The target is an FHA domain-containing protein from Planctomycetia, possibly just one domain of it: MTLVLYDMLLNLQYPIPAKDIVVYGKEGGKECDVCVGTNKYDPTRTIDDEEKIVMNFVLSAVSHQHFIIDRRGVNEAGEGMVVKDLSRNGTFVSLEGGEFVKVERVVDGNFDSVAGLPITLGSRIRLGSESDHRLEVMTDVAASGVIEAFVSVRELMQEPAEEPKAKKKEKKKGFFGLFGR

The starting design is a 69-residue minibinder: SKYEATFKEKDFNGLVFEFLIFTDIETGDALIAVRNKRRYMVLYKHDGKYFFIGFYEDLSEDEIQDFLN

A model of the two together, with the target as the first chain:
């Protein structure tokens, strides 16, 4: 049985590597061990352009180093994982069915500066204080089953109706140079 | 150039994102404004690539169209 983090908003799963300190965050400027908001850990999960756009929107509130899972106290049964915060917008933890409690922020990069909050199967991690972006500790089998079910339902559902309008406008050429992409 | 305006909603597990898209009908280039609540993310699509413009709050449709000028 392997535990993963299931992203309840983005319908993705992220590994929990067998490493003392695992840093989670969005891909980019600062290093993280596991990137949130990517399908690279589940290559069978395809993502369309609109999903990528939503992922980028959601990730704007996620820090490049947002939280850690401290596994130094993990026993042979895989128990003892603790969450500690690194983020700008906060990290919150709920035991299954409980209220979200704010995780104390690590001081000066010292992971022992705070006790953190424990997580187990069914625990949830919220990324930000007023965010709907939640991760749940699940087995890899359960997470994969949920992901596949949501992909199937979404393929059967119709999109909201488009409201096409035709307008004569000049193309904005200045935008091509703003971000160098 | 002539633009076609498209409005879409995308539901991501109960969280709704609204897309307002202005597409150049000759080139397929597009200005894309994505809204959740009061916050907008504005992008430009050119040759299949996306260019980030910025985050804004409480944009009107007219203000979004101003990015086309």
């Amino acid at each position: 049985m392997t535990l993963v983090l299931y992203d309840m908003l983005l319908n993705l799963q992220y590994p929990i590597p067998a490493k003392d300190i695992v840093v989670y965050g969005k891909e980019g400027g600062k290093e993280c061990d596991v990137c949130v908001g990517t399908n690279k850990y589940d290559p069978t999960r395809t993502i369309d352009d609109e999903e990528k756009i939503v992922m980028n929107f959601v990730l704007s509130a996620v820090s490049h180093q947002h939280f850690i899972i401290d596994r130094r106290g993990v026993n042979e049964a895989g128990e003892g994982m603790v969450v500690k915060d690194l983020s700008r917008n906060g990290t919150f933890v709920s035991l299954e069915g409980g209220e979200f409690v704010k995780v104390e922020r690590v001081v000066d990069g010292n992971f022992d500066s705070v006790a953190g909050l424990p997580i187990t199967l069914g625990s949830r991690i919220r990324l930000g204080s007023e965010s709907d972006h939640r991760l749940e500790v699940m087995t890899d089998v359960a997470a994969s089953g949920v992901i596949e079910a949501f992909v199937s339902v979404r393929e059967l559902m119709q999109e909201p109706a488009e409201e096409p309008k035709a307008k004569k406008k000049e193309k904005k050429k200045g935008f091509f140079g703003l971000f160098g992409r | 150039s002539k633009y076609e305006a498209t409005f879409k909603e995308k539901d991501f597990n109960g969280l709704v994102f609204e897309f307002l898209i202005f597409t150049d009908i000759e080139t397929g280039d597009a200005l894309i404004a994505v809204r959740n609540k009061r916050r907008y993310m504005v992008l430009y699509k050119h040759d299949g690539k996306y260019f980030f413009i910025g985050f804004y709050e409480d944009l009107s449709e007219d203000e979004i169209q101003d990015f086309l000028n």

The site centers on a target helix that exposes hydrophobic I53, V54, F57 and V58 beside acidic D49, E50 and E51. The binder lays its β-sheet across this helix and also reaches target loop residues M8, L9 and D132. Every structure and effect described here is a model's prediction, untested by experiment. Each step mutates the parent sequence, meaning the best design so far.

What does E4P do in the binder's first strand, where E4 rests against target P164? Predicted affinity falls sharply, and the variant cannot be placed reliably on the target. Proline lacks a backbone NH and restricts backbone angles, so it probably disrupts the strand.

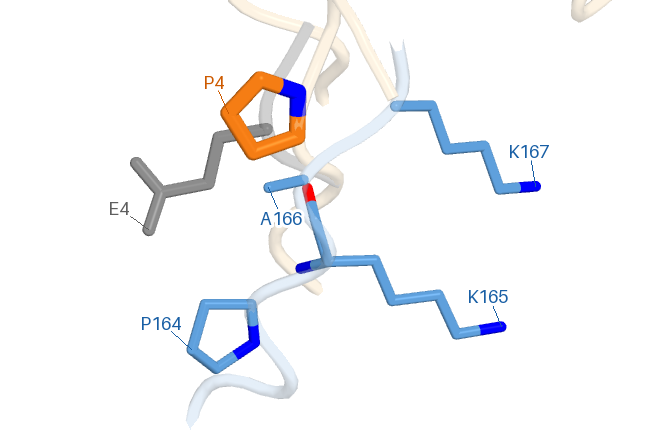
E4P on the parent's pose, with the old side chain gray, the new one orange, and target P164 to K167 blue. Throughout, dashed lines are the polar contacts of just the one model drawn; the text goes by what most predictions agree on, which may be fewer bonds.

How about F7N, at a first-strand phenylalanine that only grazes target A161 and E162? Predicted binding is much weaker, and no dependable pose emerges. With so little target contact at stake, the ring may be serving the binder's own fold.

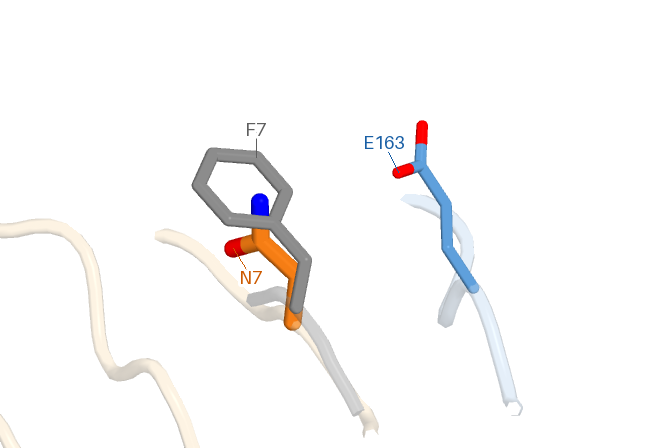
F7N overlaid on the parent's pose, near target E163.

Binder K10, on the same strand, forms a salt bridge with target E50, so what comes of K10R? Predicted affinity increases, and this becomes the parent sequence. Arginine pairs with both D48 and E50 of the target, while a shift in pose brings binder N13 against target F150. Its broad charged group likely suits this acidic patch, despite the target's positive R154 nearby.

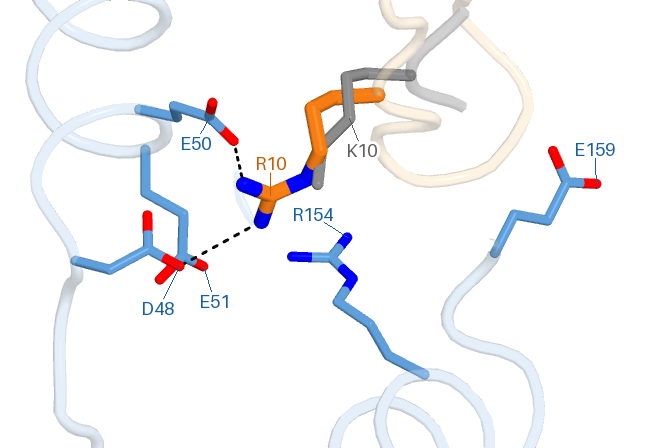
K10R among target D48, E50, E51, R154 and E159.

What if F19Y adds a hydroxyl to the second-strand ring lying on target E50, I53 and V54? The variant is predicted to bind more weakly. It docks differently, with the tyrosine hydrogen bonding to the backbone of target A149 and touching that residue, V153 and L156. The original, largely hydrophobic spot may accommodate a polar group poorly.

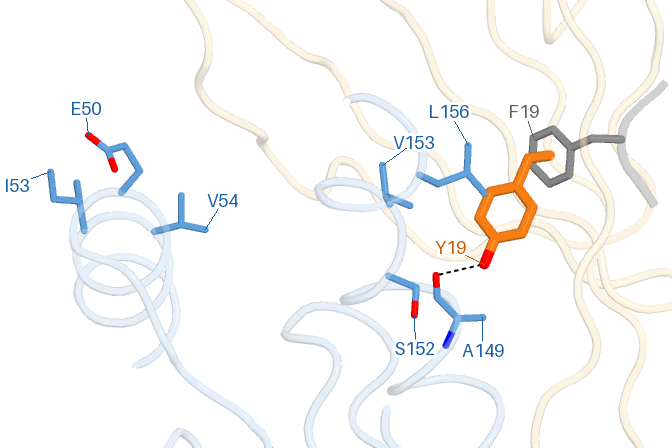
F19Y with target E50, I53, V54, A149, V153 and L156.

Does L20F matter, given that this second-strand leucine has no consistent target contact? Predicted affinity rises, and L20F joins K10R in the parent sequence. The new ring meets target F176, and in the adjusted pose binder F22 reaches target F179 and binder E61 reaches target F175. The gain plausibly comes from engaging this aromatic patch near the target's C-terminus.

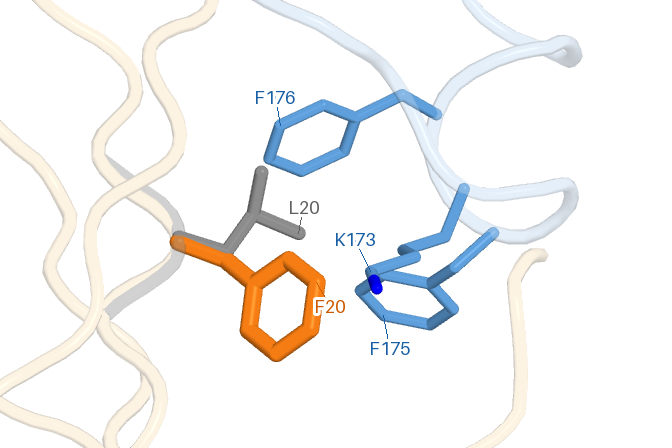
L20F near target K173, F175 and F176, with the previous binder overlaid on the new pose.

How does F7N fare in this background, where binder F7 makes no lasting contact with the target? It is expected to reduce affinity greatly. Asparagine finds no partner either, and as the pose moves, binder F22 loses target F179 while binder E4 picks up target A166. Both tests suggest a structural role for F7.

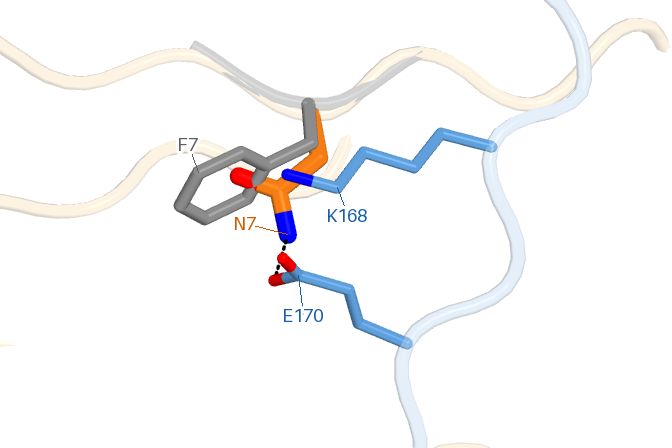
F7N near target K168 and E170, with the parent overlaid on the variant's pose.

Binder E4 now lies against target K168, so what happens with the shorter acid of E4D? Predicted affinity is essentially unchanged, and the parent sequence stays. The pose shifts, and aspartate holds no regular target contact. This suggests that proline's earlier cost came from its backbone rather than a missing contact.

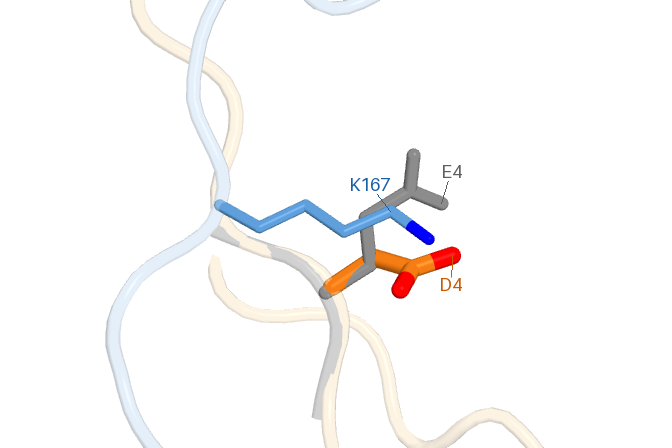
E4D near target K167, with the parent overlaid on the variant's pose.

What about F12M, at the first-strand ring covering target E51 and V54? Predicted binding is about as strong, and the mutation is not kept. Methionine retains both contacts and adds target L10, while binder K2 shifts onto target K168. A flexible hydrophobic chain can apparently stand in for this ring.

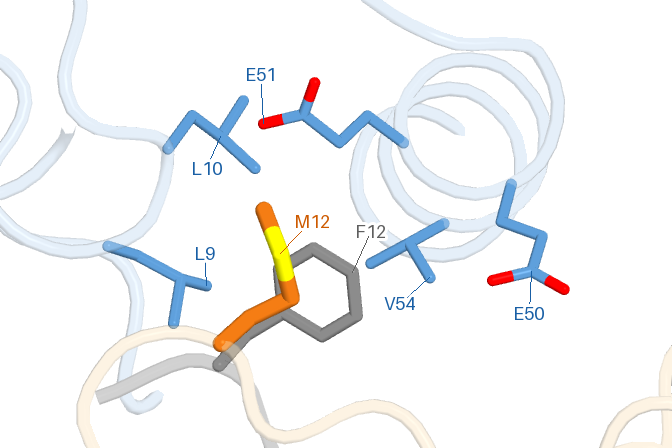
F12M beside target L9, L10, E50, E51 and V54.

On the binder's fourth strand, M41 spans target I53 and F57; what is the effect of M41L? Predicted affinity decreases steeply. The pose shifts, and leucine touches only target F57. Although similarly hydrophobic, it is shorter and branched, and probably lacks the reach to cover both residues.

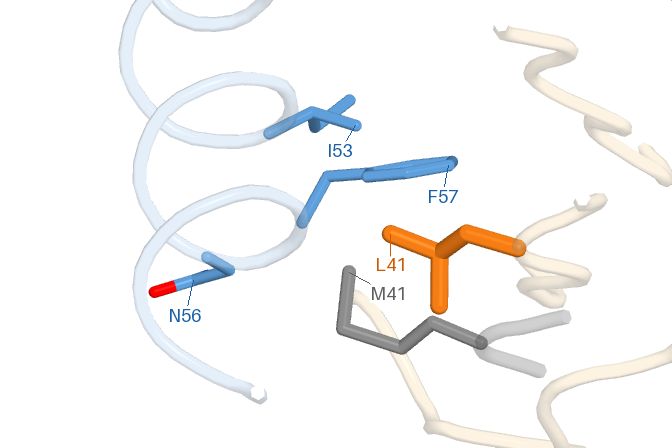
M41L facing target I53, N56 and F57.

Binder F22 sits on target F176 and F179, so how does F22Y play out? Predicted affinity barely moves, and the parent sequence is retained. In the altered pose, this second-strand tyrosine has no persistent target contact, and binder E61 leaves target F175. These particular contacts may contribute little.

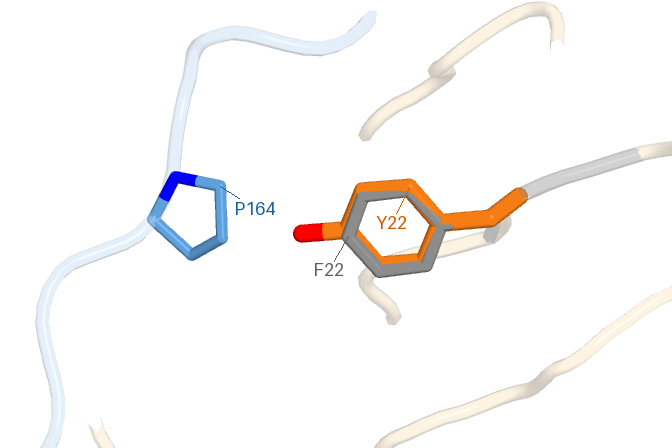
F22Y near target P164, with the parent overlaid on the variant's pose.

And E61L, in the binder's helix, where the glutamate leans on target F175 and L178? Predicted binding is much the same, so E61 stays. Leucine makes no regular target contact. Binder F20 and F22 lose target F176 and F179, while binder K8 and Q65 gain target A161 and K169, respectively. Either the new contacts compensate or the aromatic patch is dispensable, which leaves the reason for L20F's benefit uncertain.

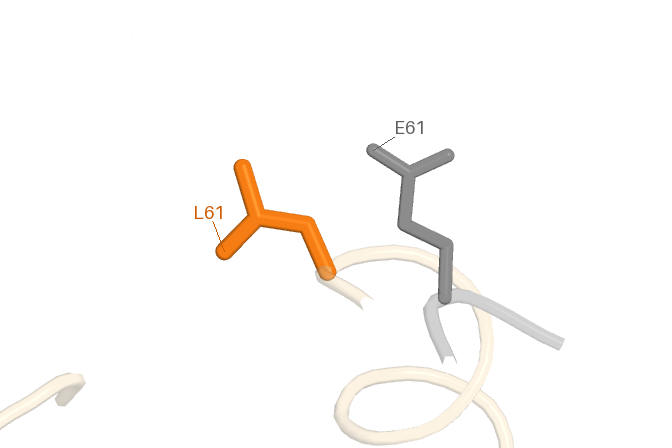
E61L with the parent overlaid on the variant's pose and no target residue close enough to draw.

What follows from L15M, at a second-strand leucine touching L9 and D132 in the target's loops? Predicted affinity holds level, and the mutation is set aside. Methionine keeps both partners, and binder F22 adds target F175. Extra length seems to offer nothing here.

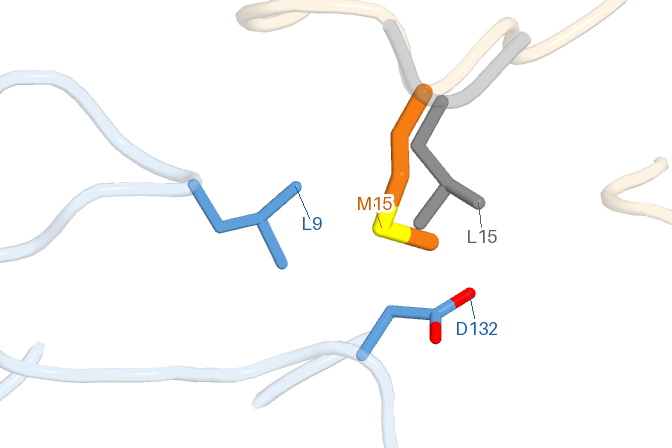
L15M next to target L9 and D132.

Binder R39, on the fourth strand, lies along target F57 and hydrogen bonds to target S60; what does R39L do? Predicted binding is weaker. Leucine keeps the contact with F57 but cannot bond to S60, and the shifted pose also loses the hydrogen bond from binder Y50 to target D49. These polar links likely help hold the sheet in position.

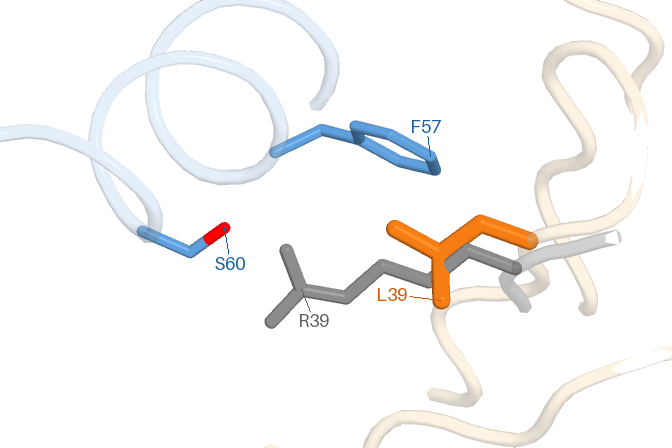
R39L alongside target F57 and S60.

What happens with F17V, where the second-strand ring contacts target V54, F57 and V58? Predicted affinity falls a long way, and no reliable binding pose remains. Valine is probably too small to fill the space among these three hydrophobic residues.

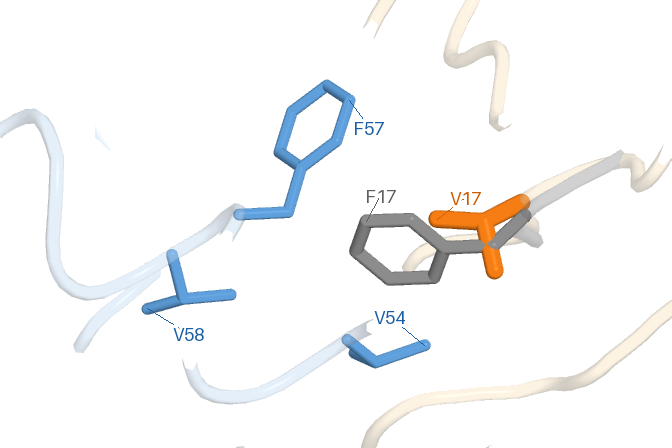
F17V overlaid on the parent's pose, with target V54, F57 and V58.

Back at binder L15, against target L9 and D132, what does L15V bring? The variant is predicted to bind more tightly and becomes the parent sequence. Valine touches the same two residues, so the contacts do not explain the gain. Its preference for β-strands or its compact shape may help.

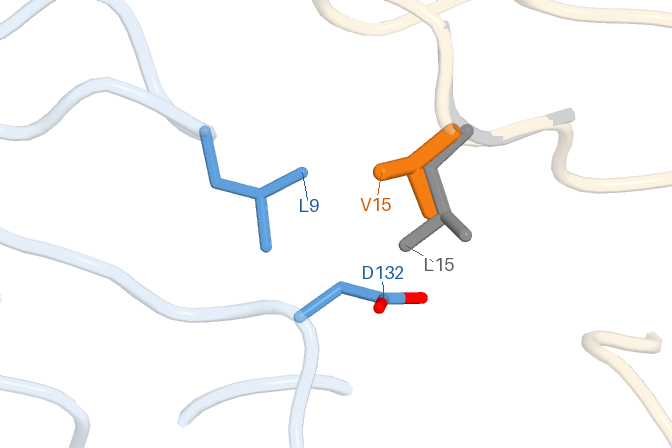
L15V next to target L9 and D132.

How does F17K fare, putting a charge where the binder's ring meets target V54, F57 and V58? Predicted affinity decreases drastically, and F17 stays. The binder adopts a different pose, with lysine forming a salt bridge to target E148 and a hydrogen bond to target S152. Burying a charge on the hydrophobic helix face is presumably too costly.

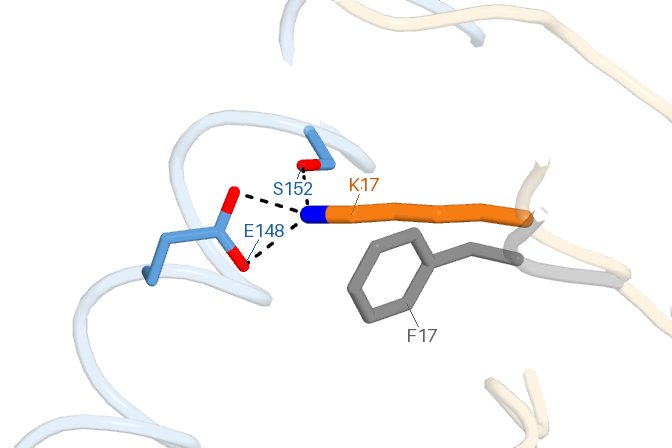
F17K near target E148 and S152, with the parent overlaid on the variant's pose.

The best design is K10R+L15V+L20F, which has a confidently modelled interface and is predicted to bind far more tightly than the start: SKYEATFKERDFNGVVFEFFIFTDIETGDALIAVRNKRRYMVLYKHDGKYFFIGFYEDLSEDEIQDFLN

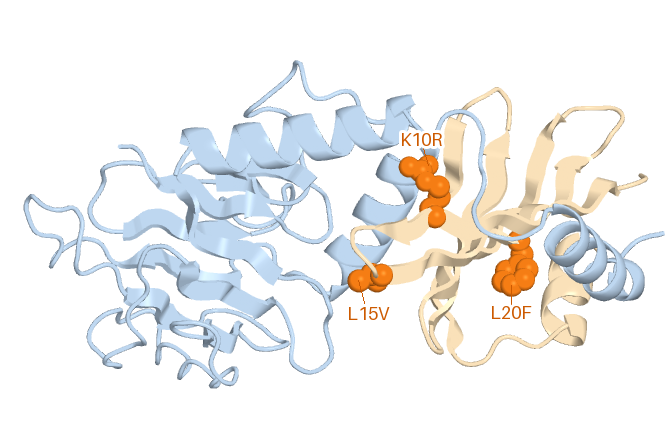
The final complex, with the target pale blue, the binder pale orange, and the side chains changed by K10R+L15V+L20F as orange spheres.

For this target, the predictions favor a sheet that covers the hydrophobic helix face at target I53, V54, F57 and V58. On the binder, that means phenylalanines at 17 and 19 and a long, unbranched methionine at 41, while 12 accepts phenylalanine or methionine. Binder V34, L43, Y50 and F55 also line this face but were not varied.

Around that core, the predictions favor arginine at binder position 10 for target D48 and E50, arginine at 39 for target F57 and S60, and compact valine at 15 for the target's loops. Phenylalanine is preferred at binder position 20, although contacts with the target's C-terminal aromatics come and go with little predicted effect. The binder changes to avoid are a small or charged residue at 17, a hydroxyl on the ring at 19, leucine at 39 or 41, proline at 4, and asparagine in place of F7, a residue that seems to matter even without a steady hold on the target.